# Side-chain replacements in a minibinder against a NIPSNAP domain protein

The binder covered a mostly helical surface of a NIPSNAP domain-containing protein from Pseudomonadota. Valine, proline, leucine and methionine formed a nonpolar patch there, bordered by polar and charged side chains.

Target sequence: MIVEERMYVLHTEVNIADYMAIYTSEGLPLQREILGGFLGYFTTEIGTQNQLVHFWAYADLEERRKRREKLAAQPGWQACLVKIRPMIMTMENRILVPTAFSPWPGAAPSLAAGSGQA

Starting binder, 64 residues: SNLTPKEALRIGYKYYKPIKKKNPGSKSREEFKKNFLSKVFPGMSDEEFDDLEFDFDDLDDEDN

Predicted structure:
Amino acid sequence: MIVEERMYVLHTEVNIADYMAIYTSEGLPLQREILGGFLGYFTTEIGTQNQLVHFWAYADLEERRKRREKLAAQPGWQACLVKIRPMIMTMENRILVPTAFSPWPGAAPSLAAGSGQA
Amino acid sequence: SNLTPKEALRIGYKYYKPIKKKNPGSKSREEFKKNFLSKVFPGMSDEEFDDLEFDFDDLDDEDN
Repeated sequence: MIVEERMYVLHTEVNIADYMAIYTSEGLPLQREILGGFLGYFTTEIGTQNQLVHFWAYADLEERRKRREKLAAQPGWQACLVKIRPMIMTMENRILVPTAFSPWPGAAPSLAAGSGQA
Repeated sequence: SNLTPKEALRIGYKYYKPIKKKNPGSKSREEFKKNFLSKVFPGMSDEEFDDLEFDFDDLDDEDN
């Protein structure tokens, strides 16, 4: 199992709320369905301003490749991306390997799940 | 249905303009075009990108 960390910095002129309004209604539902391993989505409170950090679990890099290709082909994802891509100044990612003591490498934290859902 | 590259650029450039108002140079617009299309159409080749004609001046003139 792998975890992808993705880090976006939005342009200073962009209000994060404007990005989130488009992303949460148009993009996030498609990503959750097609990528499958949603772990969380964060804003940075202290540090780099206008930064978003989000995490996705996959079985391996080949599954990541296939799922991301499927997402890229969705008309609804393309429609969202044409609006939000201009708002993004930089994009970075890391592929992480969970340690043996990670509580659940592909699930939401138990506190965030509230009912023990994955 | 999917957007064509030109349709996608028209929508995306309208979002880009107010963000980069102080940097309207042609290099800045071409940098936007390249970075935008590579993410929206990840299968687009460099040749397809370079062959795509897009008139930014029409969209800039709409504000005047």

In the starting model, the binder's first two helices lay across target V82 and P86, and its N-terminal loop reached target P75 and Q78. All structures and binding outcomes here were computational estimates, with nothing measured in the laboratory. Each candidate was made from the best design so far, called the template, and ranked against it. Replacements were carried forward only where stated.

## The first helix and neighbouring positions

The first candidate carried K27→Q in the loop after the binder's first helix, where lysine had no lasting contact with the target. It ranked better and became the template. The glutamine brushed target H11, while binder K39 came near the similarly charged target R6. A neutral amide may have suited this edge better than a positive charge, although so light a contact offered little explanation.

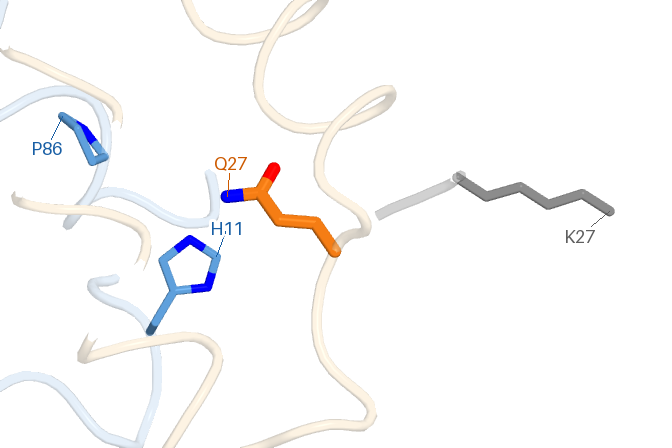
Binder K27→Q near target H11 and P86, with the old side chain in gray overlaid on the new pose, the new one in orange and target residues in blue. Dashes in these pictures mark polar contacts in a single prediction; a bond that most other predictions lack is treated as absent in the text.

I11→W and Q27→R were made together. Binder I11 had rested on target V82, and Q27 had grazed target H11. The predicted effect was strongly negative, and the binder could not be placed reliably. The bulky indole or the restored positive charge could have been responsible.

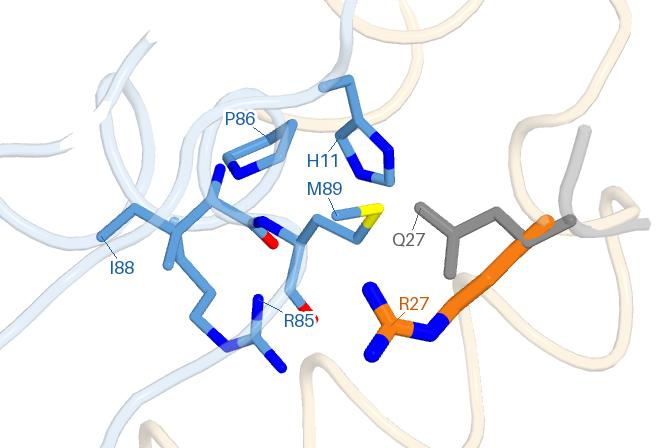
Q27→R, overlaid on the template's pose, with target H11, R85, P86, I88 and M89.

The next candidate combined I11→R and I19→V in the first helix, where I11 had touched target V82 and I19 had met target H11, V14 and M87. It ranked far worse, with no dependable bound arrangement. Both replacements reduced hydrophobic character on the contact face, but this pair could not separate their effects.

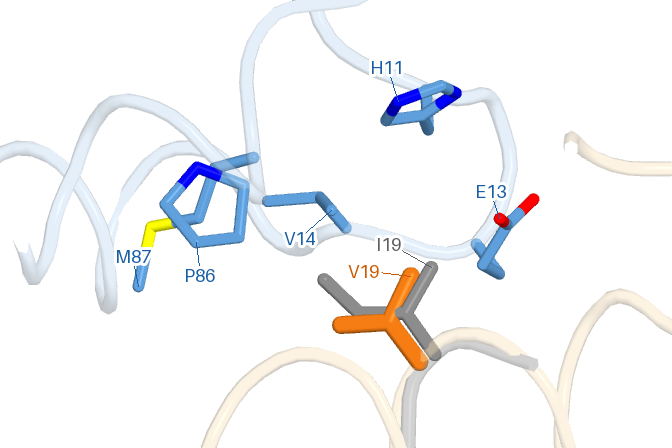
I19→V, overlaid on the template's pose, among target H11, E13, V14, P86 and M87.

L3→S was paired with N35→H. In the binder's N-terminal loop, L3 had leaned on target V82 and made a backbone hydrogen bond to target Q78; N35, in the second helix, had just reached target R85. The predicted effect was large and negative, leaving the binder's position uncertain. Serine was perhaps too small and polar to cover the valine, though the histidine may also have contributed.

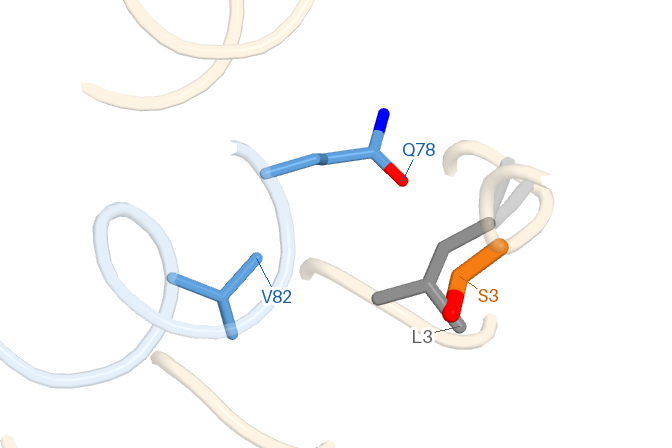
Binder L3→S beside target Q78 and V82.

I11→M and Y15→A altered successive turns of the first helix. I11 had contacted target V82, while Y15 had spread across target I22, K83, P86 and M87. This candidate ranked far worse and gave no trustworthy complex. Losing the broad aromatic ring was a plausible cause, but it was not isolated from the switch to methionine.

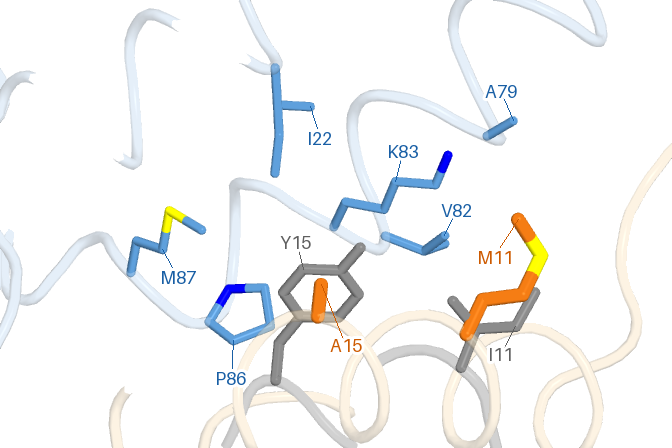
Y15→A and I11→M with target I22, A79, V82, K83, P86 and M87.

Another pair, L3→F and Y15→R, replaced the leucine at target Q78 and V82 and the tyrosine at target I22, K83, P86 and M87. It ranked far worse, and no reliable placement emerged. Arginine may have been repelled by target K83, or phenylalanine may have fitted poorly in the leucine's space.

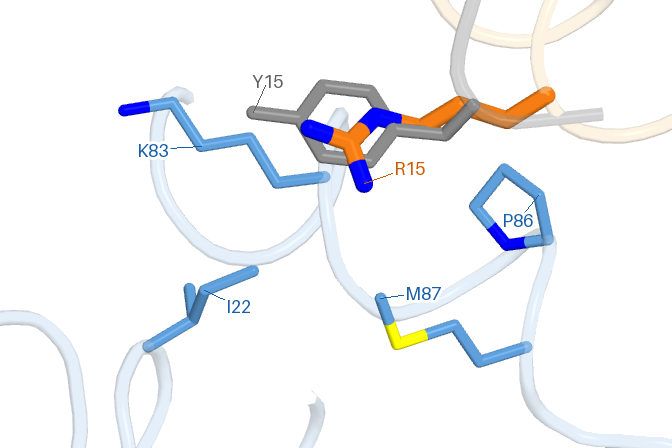
Binder Y15→R with target I22, K83, P86 and M87.

I11→E alone put an acid in place of the isoleucine lying on target V82. The predicted effect was about neutral, and the template stayed. Glutamate still lay against that valine, presumably through its methylene groups, although binder L3 lost its own contact there. Position 11 therefore did not strictly require a hydrophobic residue.

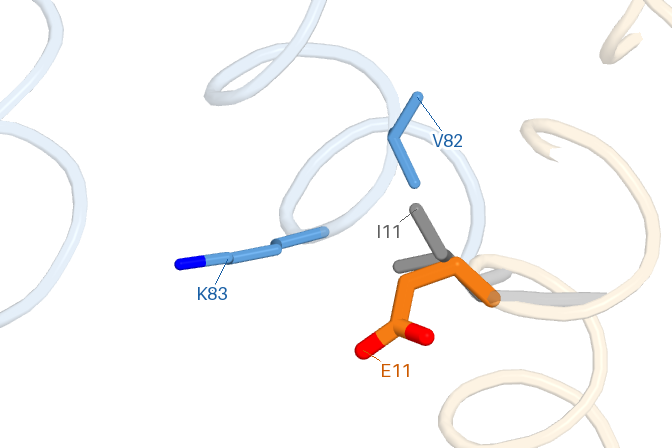
Binder I11→E next to target V82 and K83.

## The rim of the nonpolar patch

A8→F came with K39→L. Binder A8, in the first helix, had skimmed target V82; K39, in the second, had lain against target R85 and M91, close to target R6. The predicted effect was strongly negative, with no well-defined complex. Any relief of charge repulsion may have been outweighed by crowding at position 8, or leucine may have suited the charged rim poorly.

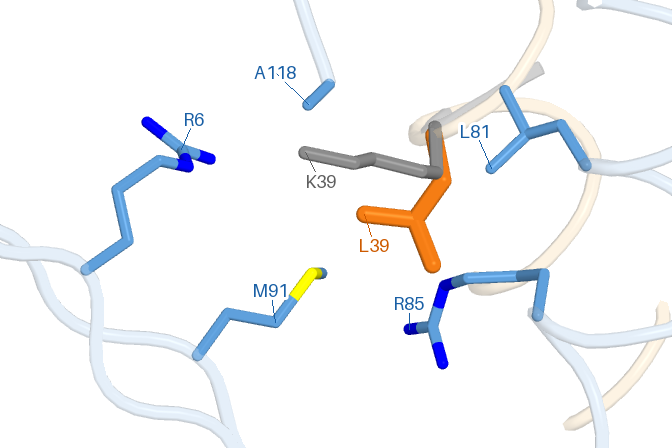
K39→L, overlaid on the template's pose, near target R6, L81, R85 and M91.

K22→R exchanged basic residues at the end of the first helix, where lysine had rested against target E13. The candidate ranked worse. Arginine kept that contact, but neighbouring binder N23 lost its own with the same glutamate. Since the charge was unchanged, the larger guanidinium group may have disturbed the local fit.

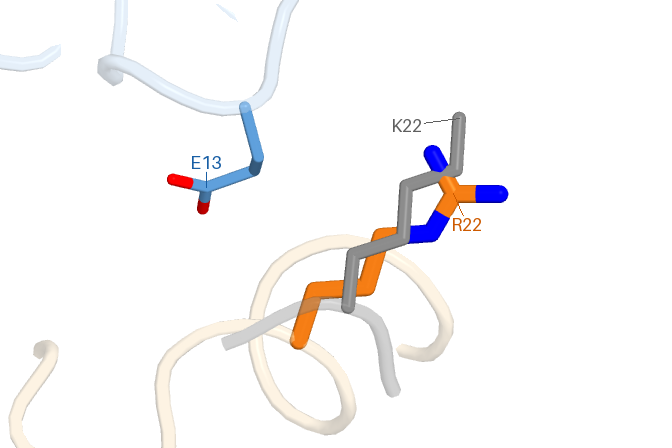
Binder K22→R beside target E13.

L3→Q replaced the loop leucine that had covered target V82 and bonded through its backbone to target Q78. The predicted effect was negative. Glutamine only grazed target A79 and V82, the hydrogen bond disappeared, and binder V40 also lost contact with target V82. Leucine's nonpolar side chain probably helped hold the loop in place.

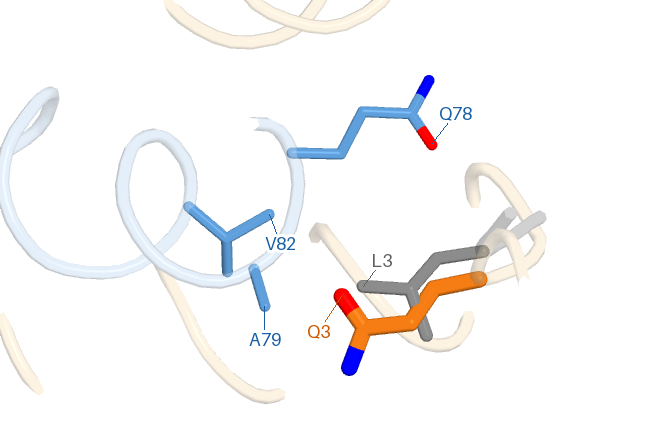
Binder L3→Q with target Q78, A79 and V82.

## Around target P86 and M87

Y15→V was combined with the reversion Q27→K. The tyrosine had spanned target I22, K83, P86 and M87, and the glutamine had lightly touched target H11. The pair ranked worse. Valine reached only target P86 and M87, and lysine made no persistent contact. Binder L3 lost its hydrogen bond to target Q78 and binder N23 left target E13, while binder P42 met target A72 and binder K39 moved away from target R6. Reduced coverage at position 15 probably mattered, but undoing the favorable loop replacement could also have explained the decline.

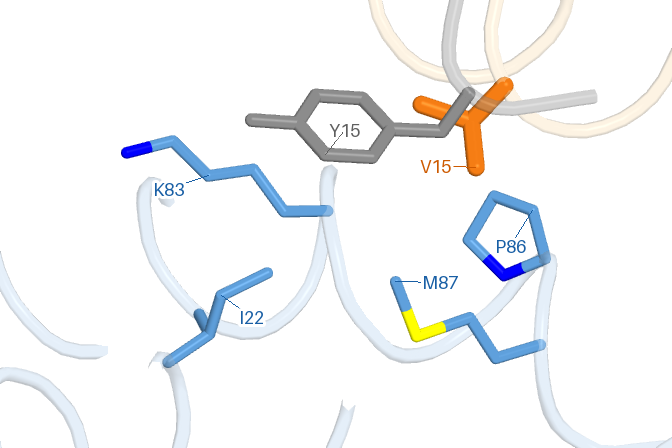
Binder Y15→V with target I22, K83, P86 and M87.

I19→V, this time alone, shortened the side chain that had met target H11, V14 and M87. The predicted effect was strongly negative, and the bound position became uncertain. Valine has just one carbon fewer, suggesting that isoleucine's full reach was needed here. This replacement could by itself have accounted for the earlier result with I11→R.

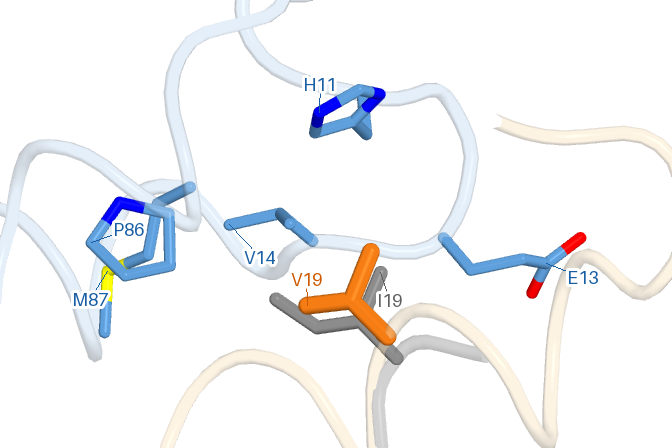
Binder I19→V among target H11, E13, V14, P86 and M87.

In the second helix, F32→M replaced a ring that had sat against target P86. The candidate ranked far worse and could not be positioned with confidence. Aromatic faces pack well on proline, and flexible methionine probably offered no equivalent surface.

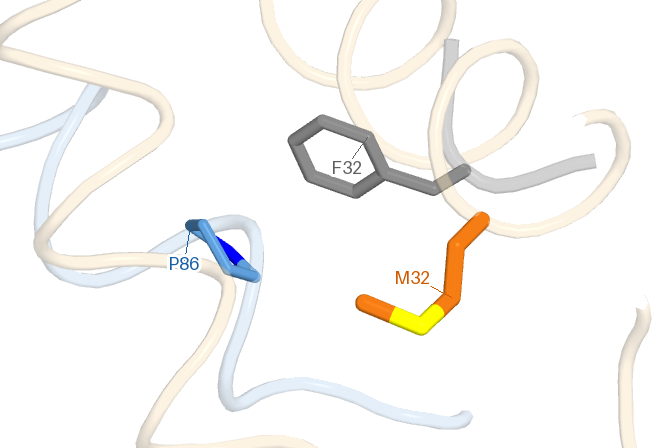
F32→M, overlaid on the template's pose, beside target P86.

G12→I added a branched side chain where the first helix had passed lightly over target V82 and P86. A large negative effect was predicted, without a credible complex. Glycine probably allowed a close approach that isoleucine obstructed.

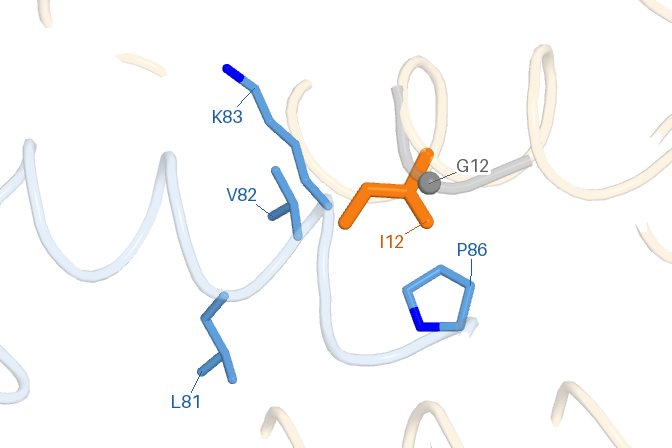
G12→I, overlaid on the template's pose, with target L81, V82, K83 and P86.

## The contact face of the second helix

F36→L replaced the phenylalanine that had lain across target V82, R85 and P86. This candidate ranked far better and became the template. Leucine retained the same partners. Elsewhere, binder Q27 gained a hydrogen bond to the backbone of target P86, binder N35 settled against target R85, and binder P42 reached target A72. The smaller hydrophobic side chain seemed to let surrounding residues sit closer to the target.

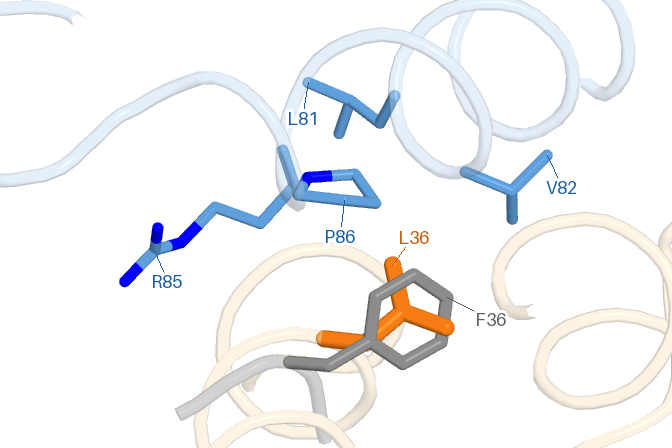
Binder F36→L with target L81, V82, R85 and P86.

One turn along, V40→W enlarged a residue that had nestled against target Q78, L81 and V82. The predicted effect was strongly negative, and no dependable placement was obtained. The indole was probably too large for the space that valine had filled.

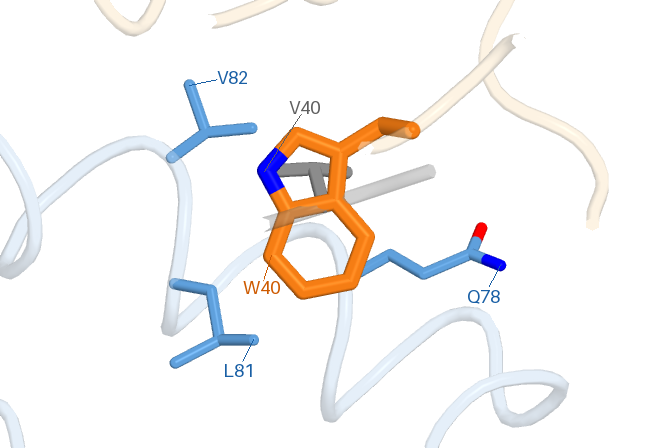
Binder V40→W with target Q78, L81 and V82.

K39→D and F49→I were introduced together. Binder K39 had touched target L81, R85 and M91 while lying near the positive charges of target R6 and R68; F49, in the third helix, had made no sustained target contact. The predicted effect was positive, and both replacements entered the template. Aspartate lay against target R85 and formed a salt bridge with it, whereas isoleucine also lacked a sustained contact. Exchanging repulsion for attraction was the likelier explanation, although neither replacement was tested alone.

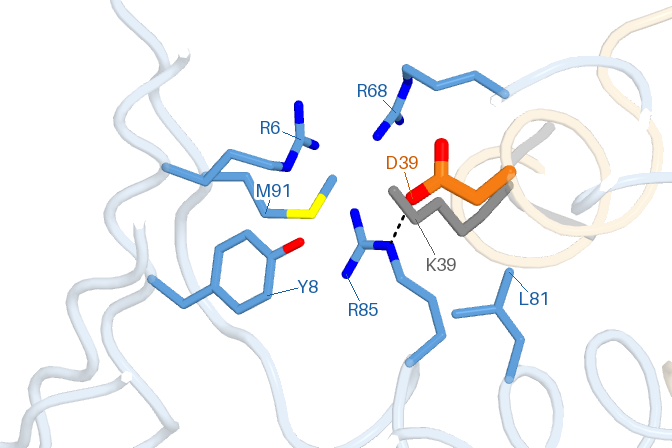
Binder K39→D with target R6, Y8, R68, L81, R85 and M91.

F32→G removed the side chain resting on target P86. The candidate ranked far worse, with its bound arrangement unresolved. As with methionine, the missing ring was a likely cause, and glycine may also have loosened the helix.

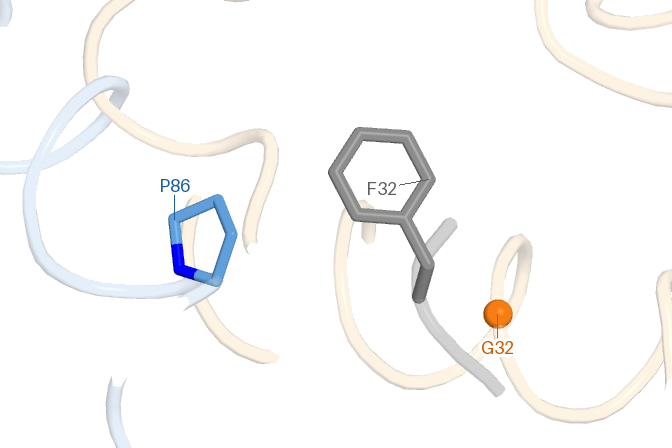
F32→G, overlaid on the template's pose, near target P86.

F32→Y added a hydroxyl to the same ring on target P86. It ranked about level with the template, which was retained. Tyrosine preserved the proline contact, although binder N2 no longer rested on target P75. Together, the variants at position 32 suggested that the aromatic ring was the important feature.

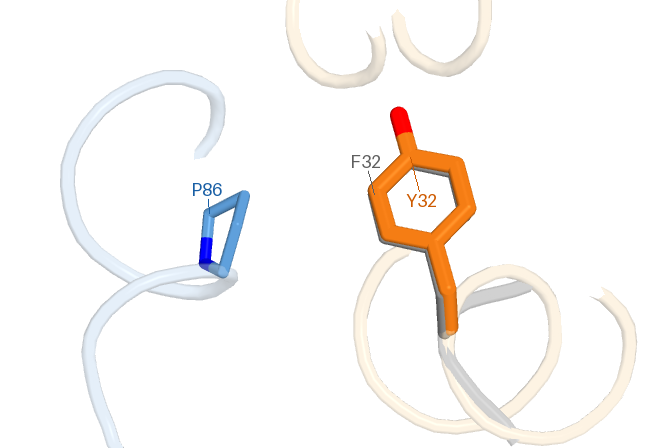
Binder F32→Y beside target P86.

## The interface as a whole

The best design overall carried K27→Q, F36→L, K39→D and F49→I. It ranked far better than the starting binder, and its interface was predicted with confidence.

Final binder sequence: SNLTPKEALRIGYKYYKPIKKKNPGSQSREEFKKNLLSDVFPGMSDEEIDDLEFDFDDLDDEDN

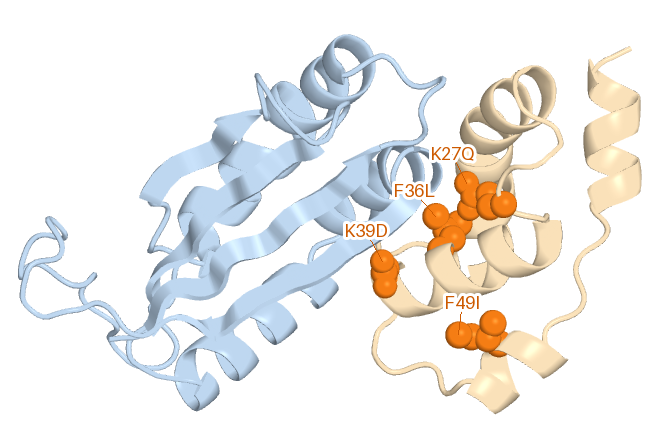
The whole final complex, with the target in pale blue, the binder in pale orange and side chains that differ from the start as orange spheres.

The predictions favored close, correctly sized nonpolar packing around target V82 and P86. On the binder, that meant leucine at position 3, leucine over phenylalanine at 36, and phenylalanine or tyrosine at 32. Isoleucine at 19 extended the packing to target H11, V14 and M87. Tyrosine at 15 gave broad coverage, though it was only ever replaced alongside another residue, and position 11 accepted either isoleucine or glutamate.

At the rim, the predictions favored glutamine at binder position 27, within hydrogen-bonding reach of target H11 and the P86 backbone, and lysine over arginine at 22. They probably also favored an acid at 39, facing the target's arginines. They argued against adding bulk at binder G12 or V40, shortening I19, making L3 polar, or removing the aromatic ring at position 32.